# A helical minibinder against bacterial riboflavin kinase

A tryptophan, set in a helical stretch beside a histidine, a leucine and a phenylalanine, was the landmark of this site on bacterial riboflavin kinase. Next to it ran a loop of cysteine, glycine and glutamate. All structures and binding outcomes here came from computational prediction, and none was measured in an experiment.

Target sequence: MSELLTGKVQAGFGKASHWLNLFNVAYSEKLGISVFPGSLNIALDQVFDWFDARYEAHRIWFGREEYCGERDILLLPCELVSLDHRRAFLWTPTTAARDRRDPWVVEVVSDVNLRDQFGLQDGDVVEIRVSTSGIQR

Starting binder, 73 residues: SSEEEEKAEEEKEFNELMLRALKAAKKNPEQQKALYDFFESVVSKDNSIEELREAKAKVRKFLRKQGVDPDPQ

Co-folded model of the target and the binder:
Amino acid sequence: MSELLTGKVQAGFGKASHWLNLFNVAYSEKLGISVFPGSLNIALDQVFDWFDARYEAHRIWFGREEYCGERDILLLPCELVSLDHRRAFLWTPTTAARDRRDPWVVEVVSDVNLRDQFGLQDGDVVEIRVSTSGIQR
Amino acid sequence: SSEEEEKAEEEKEFNELMLRALKAAKKNPEQQKALYDFFESVVSKDNSIEELREAKAKVRKFLRKQGVDPDPQ
């Protein structure tokens, strides 16, 4: 089962790349891919609730003690349908998800520089498929 | 073969030392905070090779104070 999300590419910041680079081995081992040290910000056309019961079985919890980091991280596996069905992960600090800061914006982590690989510009539409379980088959 | 390659290697070595320092400070939140702040202060600017070597030396000094060999084989 899955849910389709639609959003637009939004500008990201360079400091995140240094932290993803520092912890690259731990992230890559946790996620089973060679993580590109950068994220893509997507402004969704709907509110995204990280704690929706449909996502429960698919949530990946990456505690700060697992990677010697400052924050606990929550991830959800996804597929970038409009970007050649690229395997990716939605990423958030757990506290940001609980506080619902900018609940329309998600960050996407993949094994490539998505902007460069797919020639993305701010405002480009991206479709994201997130795995779901529970009340639907 | 290039200055870019040498700088990338220095950055890689700096990151390796930083991870070891963070692991050494695992049970010390004040030291972890200081290490996070130090890492950010280094990576927030464009560094020369000499500046990266100085940053590495500071991390090596910290590791020695923790009783950790900064240059394992």
């Amino acid at each position: 089962m899955s849910e389709l999300l639609t959003g637009k590419v939004q500008a990201g910041f360079g400091k995140a790349s240094h932290w993803l680079n520092l912890f690259n081995v731990a992230y890559s081992e946790k996620l089973g891919i060679s993580v590109f040290p950068g994220s893509l910000n997507i402004a969704l056309d709907q509110v995204f609730d990280w704690f929706d019961a449909r996502y429960e079985a698919h949530r990946i919890w990456f505690g700060r003690e697992e990677y010697c980091g400052e924050r606990d991280i929550l991830l959800l596996p996804c597929e970038l349908v409009s970007l050649d069905h690229r395997r990716a992960f939605l990423w958030t600090p757990t506290t940001a998800a609980r506080d619902r800061r900018d609940p329309w914006v998600v960050e996407v982590v993949s094994d490539v520089n998505l902007r460069d690989q797919f020639g993305l510009q701010d405002g480009d539409v991206v479709e994201i498929r997130v795995s779901t379980s529970g009340i639907q088959r | 073969s290039s200055e870019e390659e040498e700088k990338a290697e220095e950055e890689k070595e700096f990151n390796e030392l930083m991870l070891r320092a963070l692991k050494a400070a695992k049970k010390n939140p004040e030291q972890q905070k200081a290490l996070y702040d130090f890492f950010e202060s280094v990576v927030s600017k464009d560094n020369s090779i000499e500046e990266l070597r100085e940053a590495k030396a500071k991390v090596r000094k910290f590791l020695r104070k923790q009783g950790v060999d900064p240059d394992p084989q």

From the binder's first helix, N15 met target L22, binder L19 and L22 met target F23, and K23 touched target C68. From its second helix, Y36 lay against target W19 and hydrogen-bonded to the backbone of the C68–E70 loop, while F39 and V43 reached target H18. Each design added binder mutations to the baseline, the best design up to that point.

## L19->N and E40->D

According to the prediction, L19->N with E40->D made the binder far worse at holding the target. Binder L19 had rested against target F23, and E40 had formed a salt bridge with target K15. The variant could not be placed reliably, so its contacts were unknown. Asparagine is a polar partner for a phenyl ring, and aspartate has less reach than glutamate, so either could have been responsible.

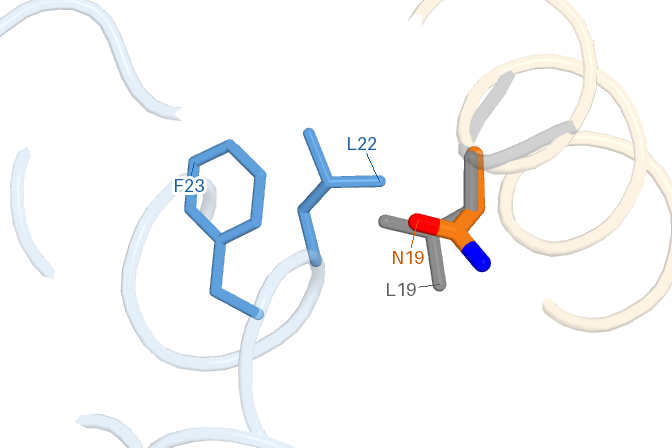
L19->N near target L22 and F23, with the old side chain gray, the new one orange and target residues blue. The close-ups each come from a single predicted structure, whose polar contacts are dashed; the text follows the consensus of the predictions, so the two can differ.

## K33->E and F39->L

Once K33->E and F39->L were introduced, the predicted interaction weakened sharply, leaving no dependable pose. Binder F39 had covered target H18, W19 and L22, a surface that leucine would probably fill less well. Binder K33 had only grazed target E70, but a glutamate there could have repelled it.

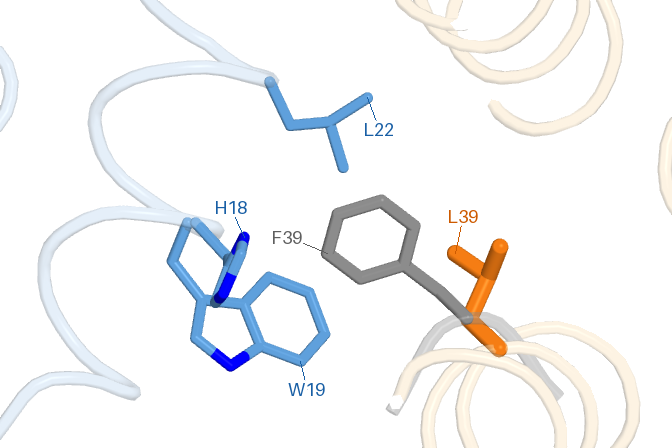
F39->L beside target H18, W19 and L22.

## N15->L and F39->W

Predicted binding by the N15->L, F39->W variant trailed the baseline by a wide margin. Binder N15 had lain against target L22, which F39 also touched. Greater hydrophobicity might have seemed suitable there, but no convincing complex emerged. The larger indole may have crowded the site, or leucine may have fitted poorly in place of the amide.

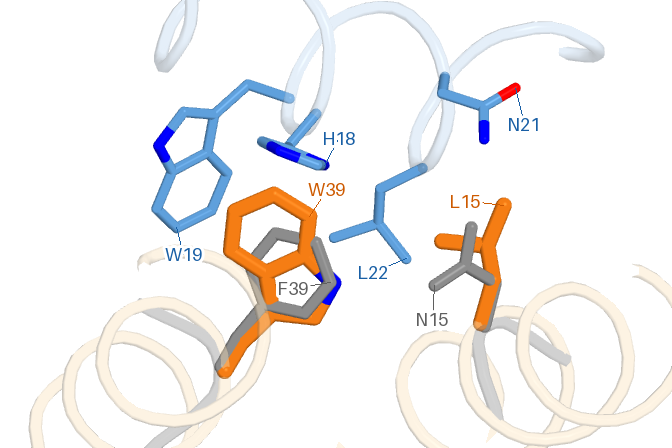
F39->W and N15->L with target H18, W19, N21 and L22.

## F39->Y and V43->A

F39->Y with V43->A left the modelled hold on the target tighter. Binder Y39 kept the phenylalanine's contacts with target H18, W19 and L22 and added a hydrogen bond to the H18 backbone. Binder A43 still touched H18, although the backbone hydrogen bond made by V43 was gone.

Tyrosine plausibly suited this spot by preserving the ring while offering a hydroxyl, and alanine may have let H18 settle closer. The two effects were not separated. This became the baseline, in which binder K33 formed a salt bridge with target E70 and binder E40 lay against target W19.

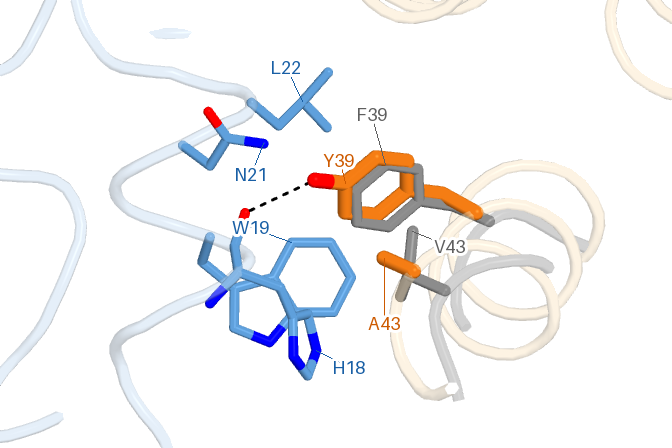
F39->Y and V43->A with target H18, W19, N21 and L22.

## N15->V and K33->Q

The prediction had N15->V with K33->Q holding the target much less well, in no well-defined orientation. Binder N15 had contacted target L22, and valine, branched close to the backbone, is both differently shaped and a mediocre helix former. Glutamine at 33 could not reproduce the lysine's salt bridge with target E70. This pair alone did not show which mattered.

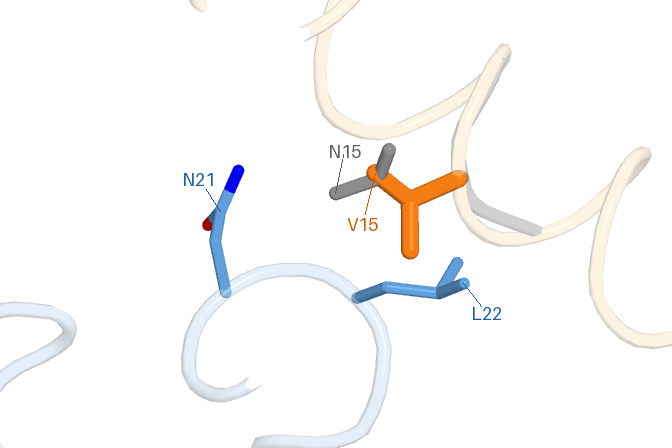
N15->V beside target N21 and L22.

## Y36->M and Y39->H

With Y36->M and Y39->H in place, the computed interaction became far weaker and its geometry uncertain. Binder Y36 had bridged target W19 and the C68–E70 loop, and methionine has no hydroxyl to offer that loop's backbone. Histidine at 39 kept a ring, but perhaps one too short to cover target W19 and L22 while bonding to the H18 backbone.

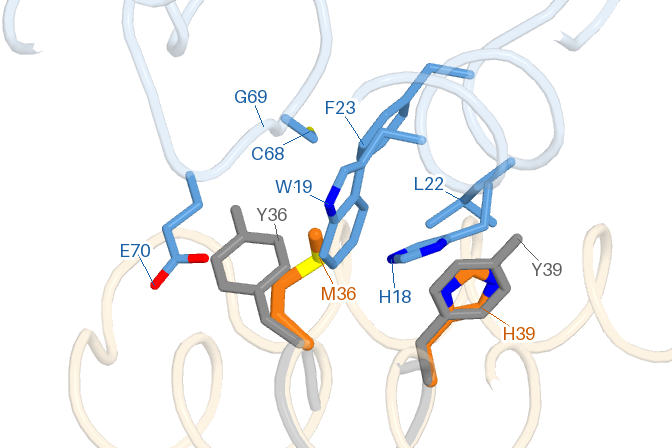
Y36->M and Y39->H among target H18, W19, L22, F23 and the C68–E70 loop.

## R20->M and A43->V

Binding by the R20->M, A43->V variant was predicted to fall below the baseline. Neither arginine nor methionine at binder position 20 made a lasting contact, and valine at 43 touched target H18 just as alanine had. The contacts therefore did not explain the loss. A preference for a small residue beside H18 was consistent with it, but so was an indirect effect of R20->M.

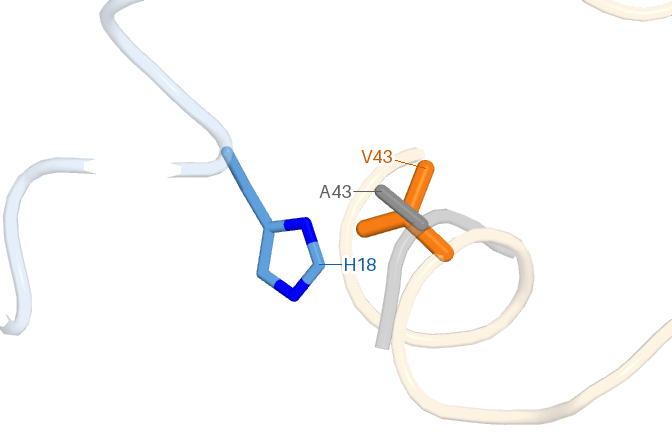
A43->V next to target H18.

## Y36->R and E40->D

Y36->R with E40->D left the predicted grip much looser, with no trustworthy placement. Arginine can donate hydrogen bonds and might have complemented target E70, but it lacks the aromatic ring that binder Y36 had set against target W19. Binder E40 had also leaned on W19, so shortening it may have stripped more cover from the same indole.

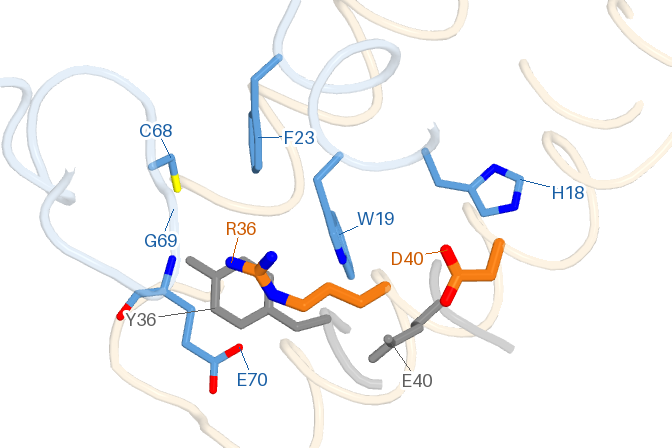
Y36->R and E40->D with target H18, W19, F23 and the C68–E70 loop.

## N15->I and M18->R

By the prediction, N15->I with M18->R made a far poorer binder, whose position remained unresolved. Binder N15 had sat against target L22, and M18 had just brushed it. Isoleucine brought branching to position 15, while arginine put a charge near a hydrophobic side chain. Either might have disturbed this edge of the interface.

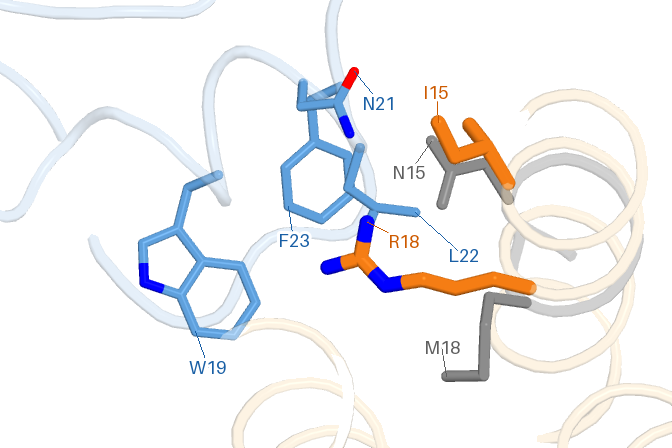
N15->I and M18->R near target W19, N21, L22 and F23.

## M18->G and Y39->W

After M18->G and Y39->W were introduced, the modelled interaction weakened greatly, and no new contacts could be trusted. Tryptophan probably could not match the way binder Y39 fitted target H18, W19 and L22 and bonded to the H18 backbone. Binder M18 had only a marginal contact with target L22, but glycine could have destabilized the first helix.

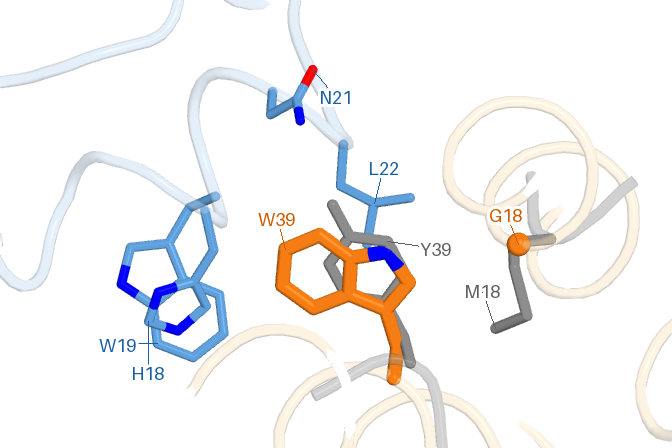
Y39->W and M18->G with target H18, W19, N21 and L22.

## K33->T and Y36->N

The K33->T, Y36->N variant lagged far behind the baseline in predicted binding and lacked a credible pose. Both original binder residues had engaged target E70, K33 through a salt bridge and Y36 through packing and a backbone hydrogen bond. The replacements were polar but short, and probably reached the loop poorly.

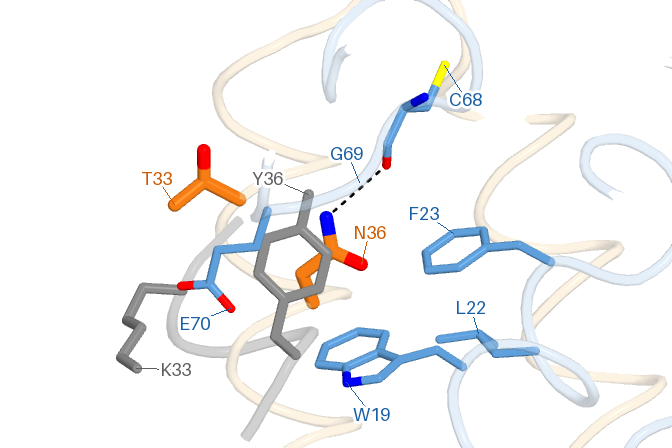
Y36->N and K33->T near target W19, L22, F23 and the C68–E70 loop.

## Y39->Q and E40->L

Y39->Q with E40->L loosened the computed hold drastically, and the binder found no clear seat. Glutamine could still form hydrogen bonds, but lacked the ring that binder Y39 had laid against target H18, W19 and L22. Leucine seemed a reasonable substitute for binder E40 against W19, although any benefit or harm was hidden by the pairing.

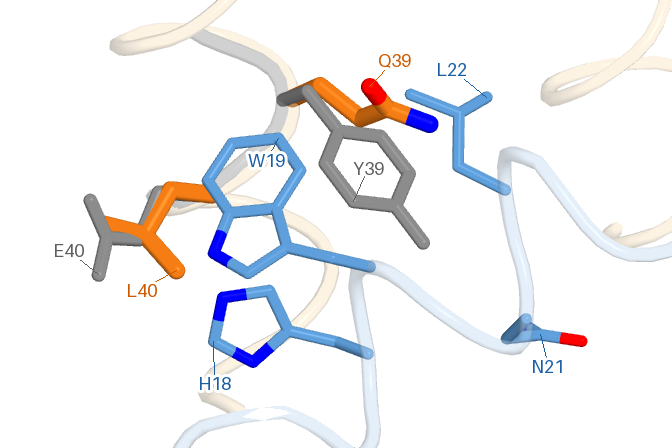
Y39->Q and E40->L with target H18, W19, N21 and L22.

## S44->E and Q66->H

According to the prediction, S44->E with Q66->H made the binder better at holding the target. Binder S44 had made no consistent contact, whereas E44 just reached target H18. Position 66, in the third helix, had no stable contact before or after. Binder Y39 also gained a hydrogen bond to target N21.

A small adjustment of the pose may have helped, but neither mutation could be credited alone. Both were carried into the baseline, where binder K33 no longer engaged target E70 steadily.

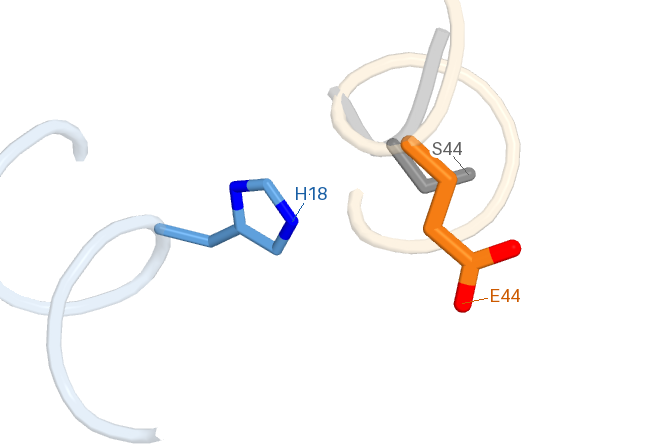
S44->E near target H18.

## N28->S and K33->Q

Once N28->S and K33->Q were introduced, the predicted interaction strengthened. Binder position 28, in a loop, had no regular target contact as either residue. Q33, however, hydrogen-bonded to target E70, which the lysine had ceased to hold. The design improved even though binder D37 came near the like-charged E70 and the bond from Y39 to target N21 disappeared.

This became the baseline. Since K33->Q had also appeared in the much weaker N15->V design, suspicion there shifted toward the valine, although the backgrounds differed.

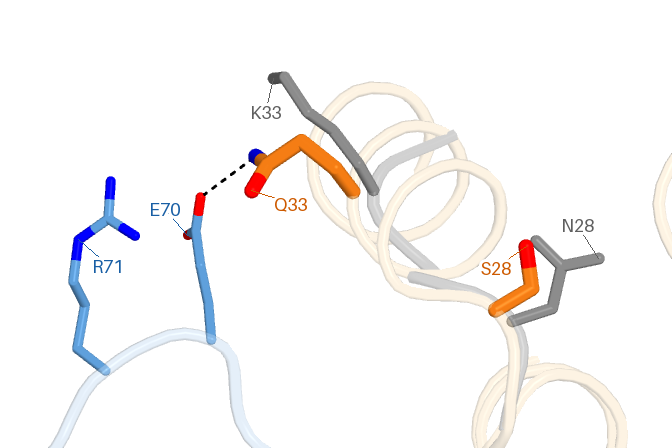
K33->Q and N28->S with target E70 and R71.

## N15->L and K26->Y

Predicted binding with N15->L and K26->Y fell well short of the baseline, and the complex was poorly defined. Binder N15 had again been against target L22, while K26, in a loop, had lightly touched target E65. Tyrosine removed a positive charge near that glutamate. Still, every hydrophobic replacement of N15 had accompanied a large loss, suggesting a role for asparagine that its contact did not reveal.

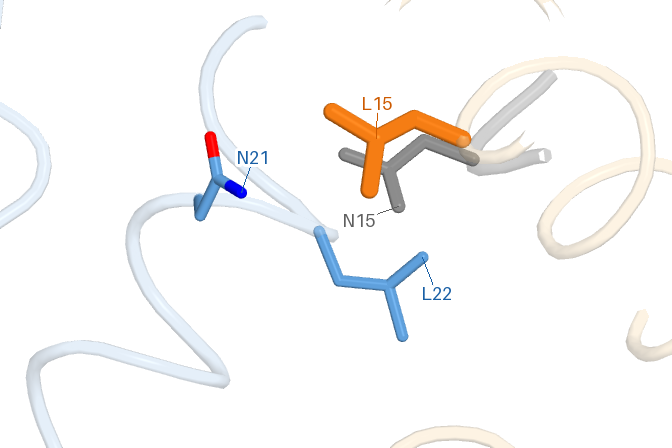
N15->L beside target N21 and L22.

## Y36->N and K56->I

Y36->N with K56->I left the modelled hold far looser, with no reliable arrangement. Binder K56, in the third helix, had made no sustained target contact. Y36 had nestled against target W19 and the C68–E70 loop, hydrogen-bonding to the C68 and G69 backbone. Losing it was the likelier cause, although an effect of isoleucine on the fold was not excluded.

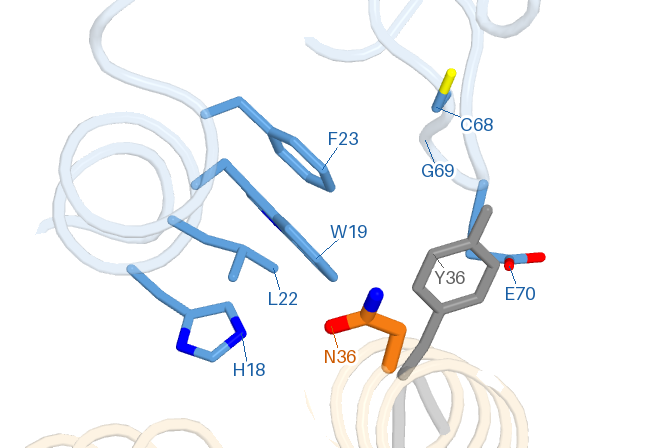
Y36->N with target H18, W19, L22, F23 and the C68–E70 loop.

## The resulting design

The best design carried N28->S, K33->Q, F39->Y, V43->A, S44->E and Q66->H. It was predicted to bind far better than the starting binder, with a confidently modelled interface.

Its sequence: SSEEEEKAEEEKEFNELMLRALKAAKKSPEQQQALYDFYESVAEKDNSIEELREAKAKVRKFLRKHGVDPDPQ

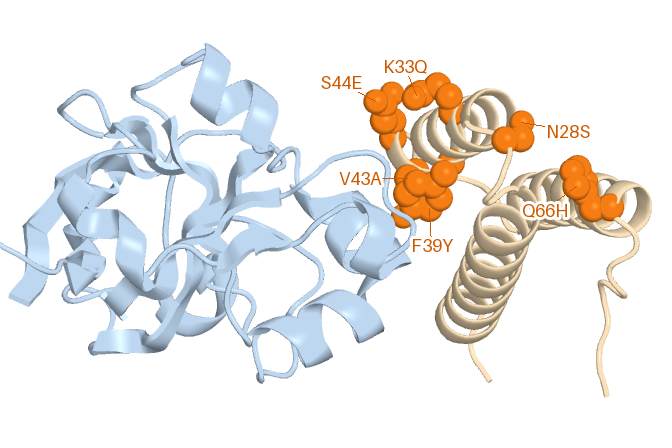
The final complex, with the target pale blue, the binder pale orange and side chains that differ from the start as orange spheres.

## What this target wants from a binder

The predictions favored two tyrosines on the binder's second helix, each combining ring packing with hydrogen bonding to target backbone. Y36 spanned target W19 and the C68–E70 loop, and Y39 covered target H18, W19 and L22. Around them, the favored design had a small alanine at 43 against H18, glutamate at 40 against W19, and glutamine at 33 bonding to E70. On the first helix it retained N15 against target L22, and leucines at 19 and 22 against target F23.

The predictions disfavored designs with any tested replacement of Y36, with leucine, histidine, glutamine or tryptophan at 39, with aliphatic residues at 15, or with aspartate at 40. Because mutations always came in pairs, these preferences remained inferences, firmest where the same position gave the same result with different partners.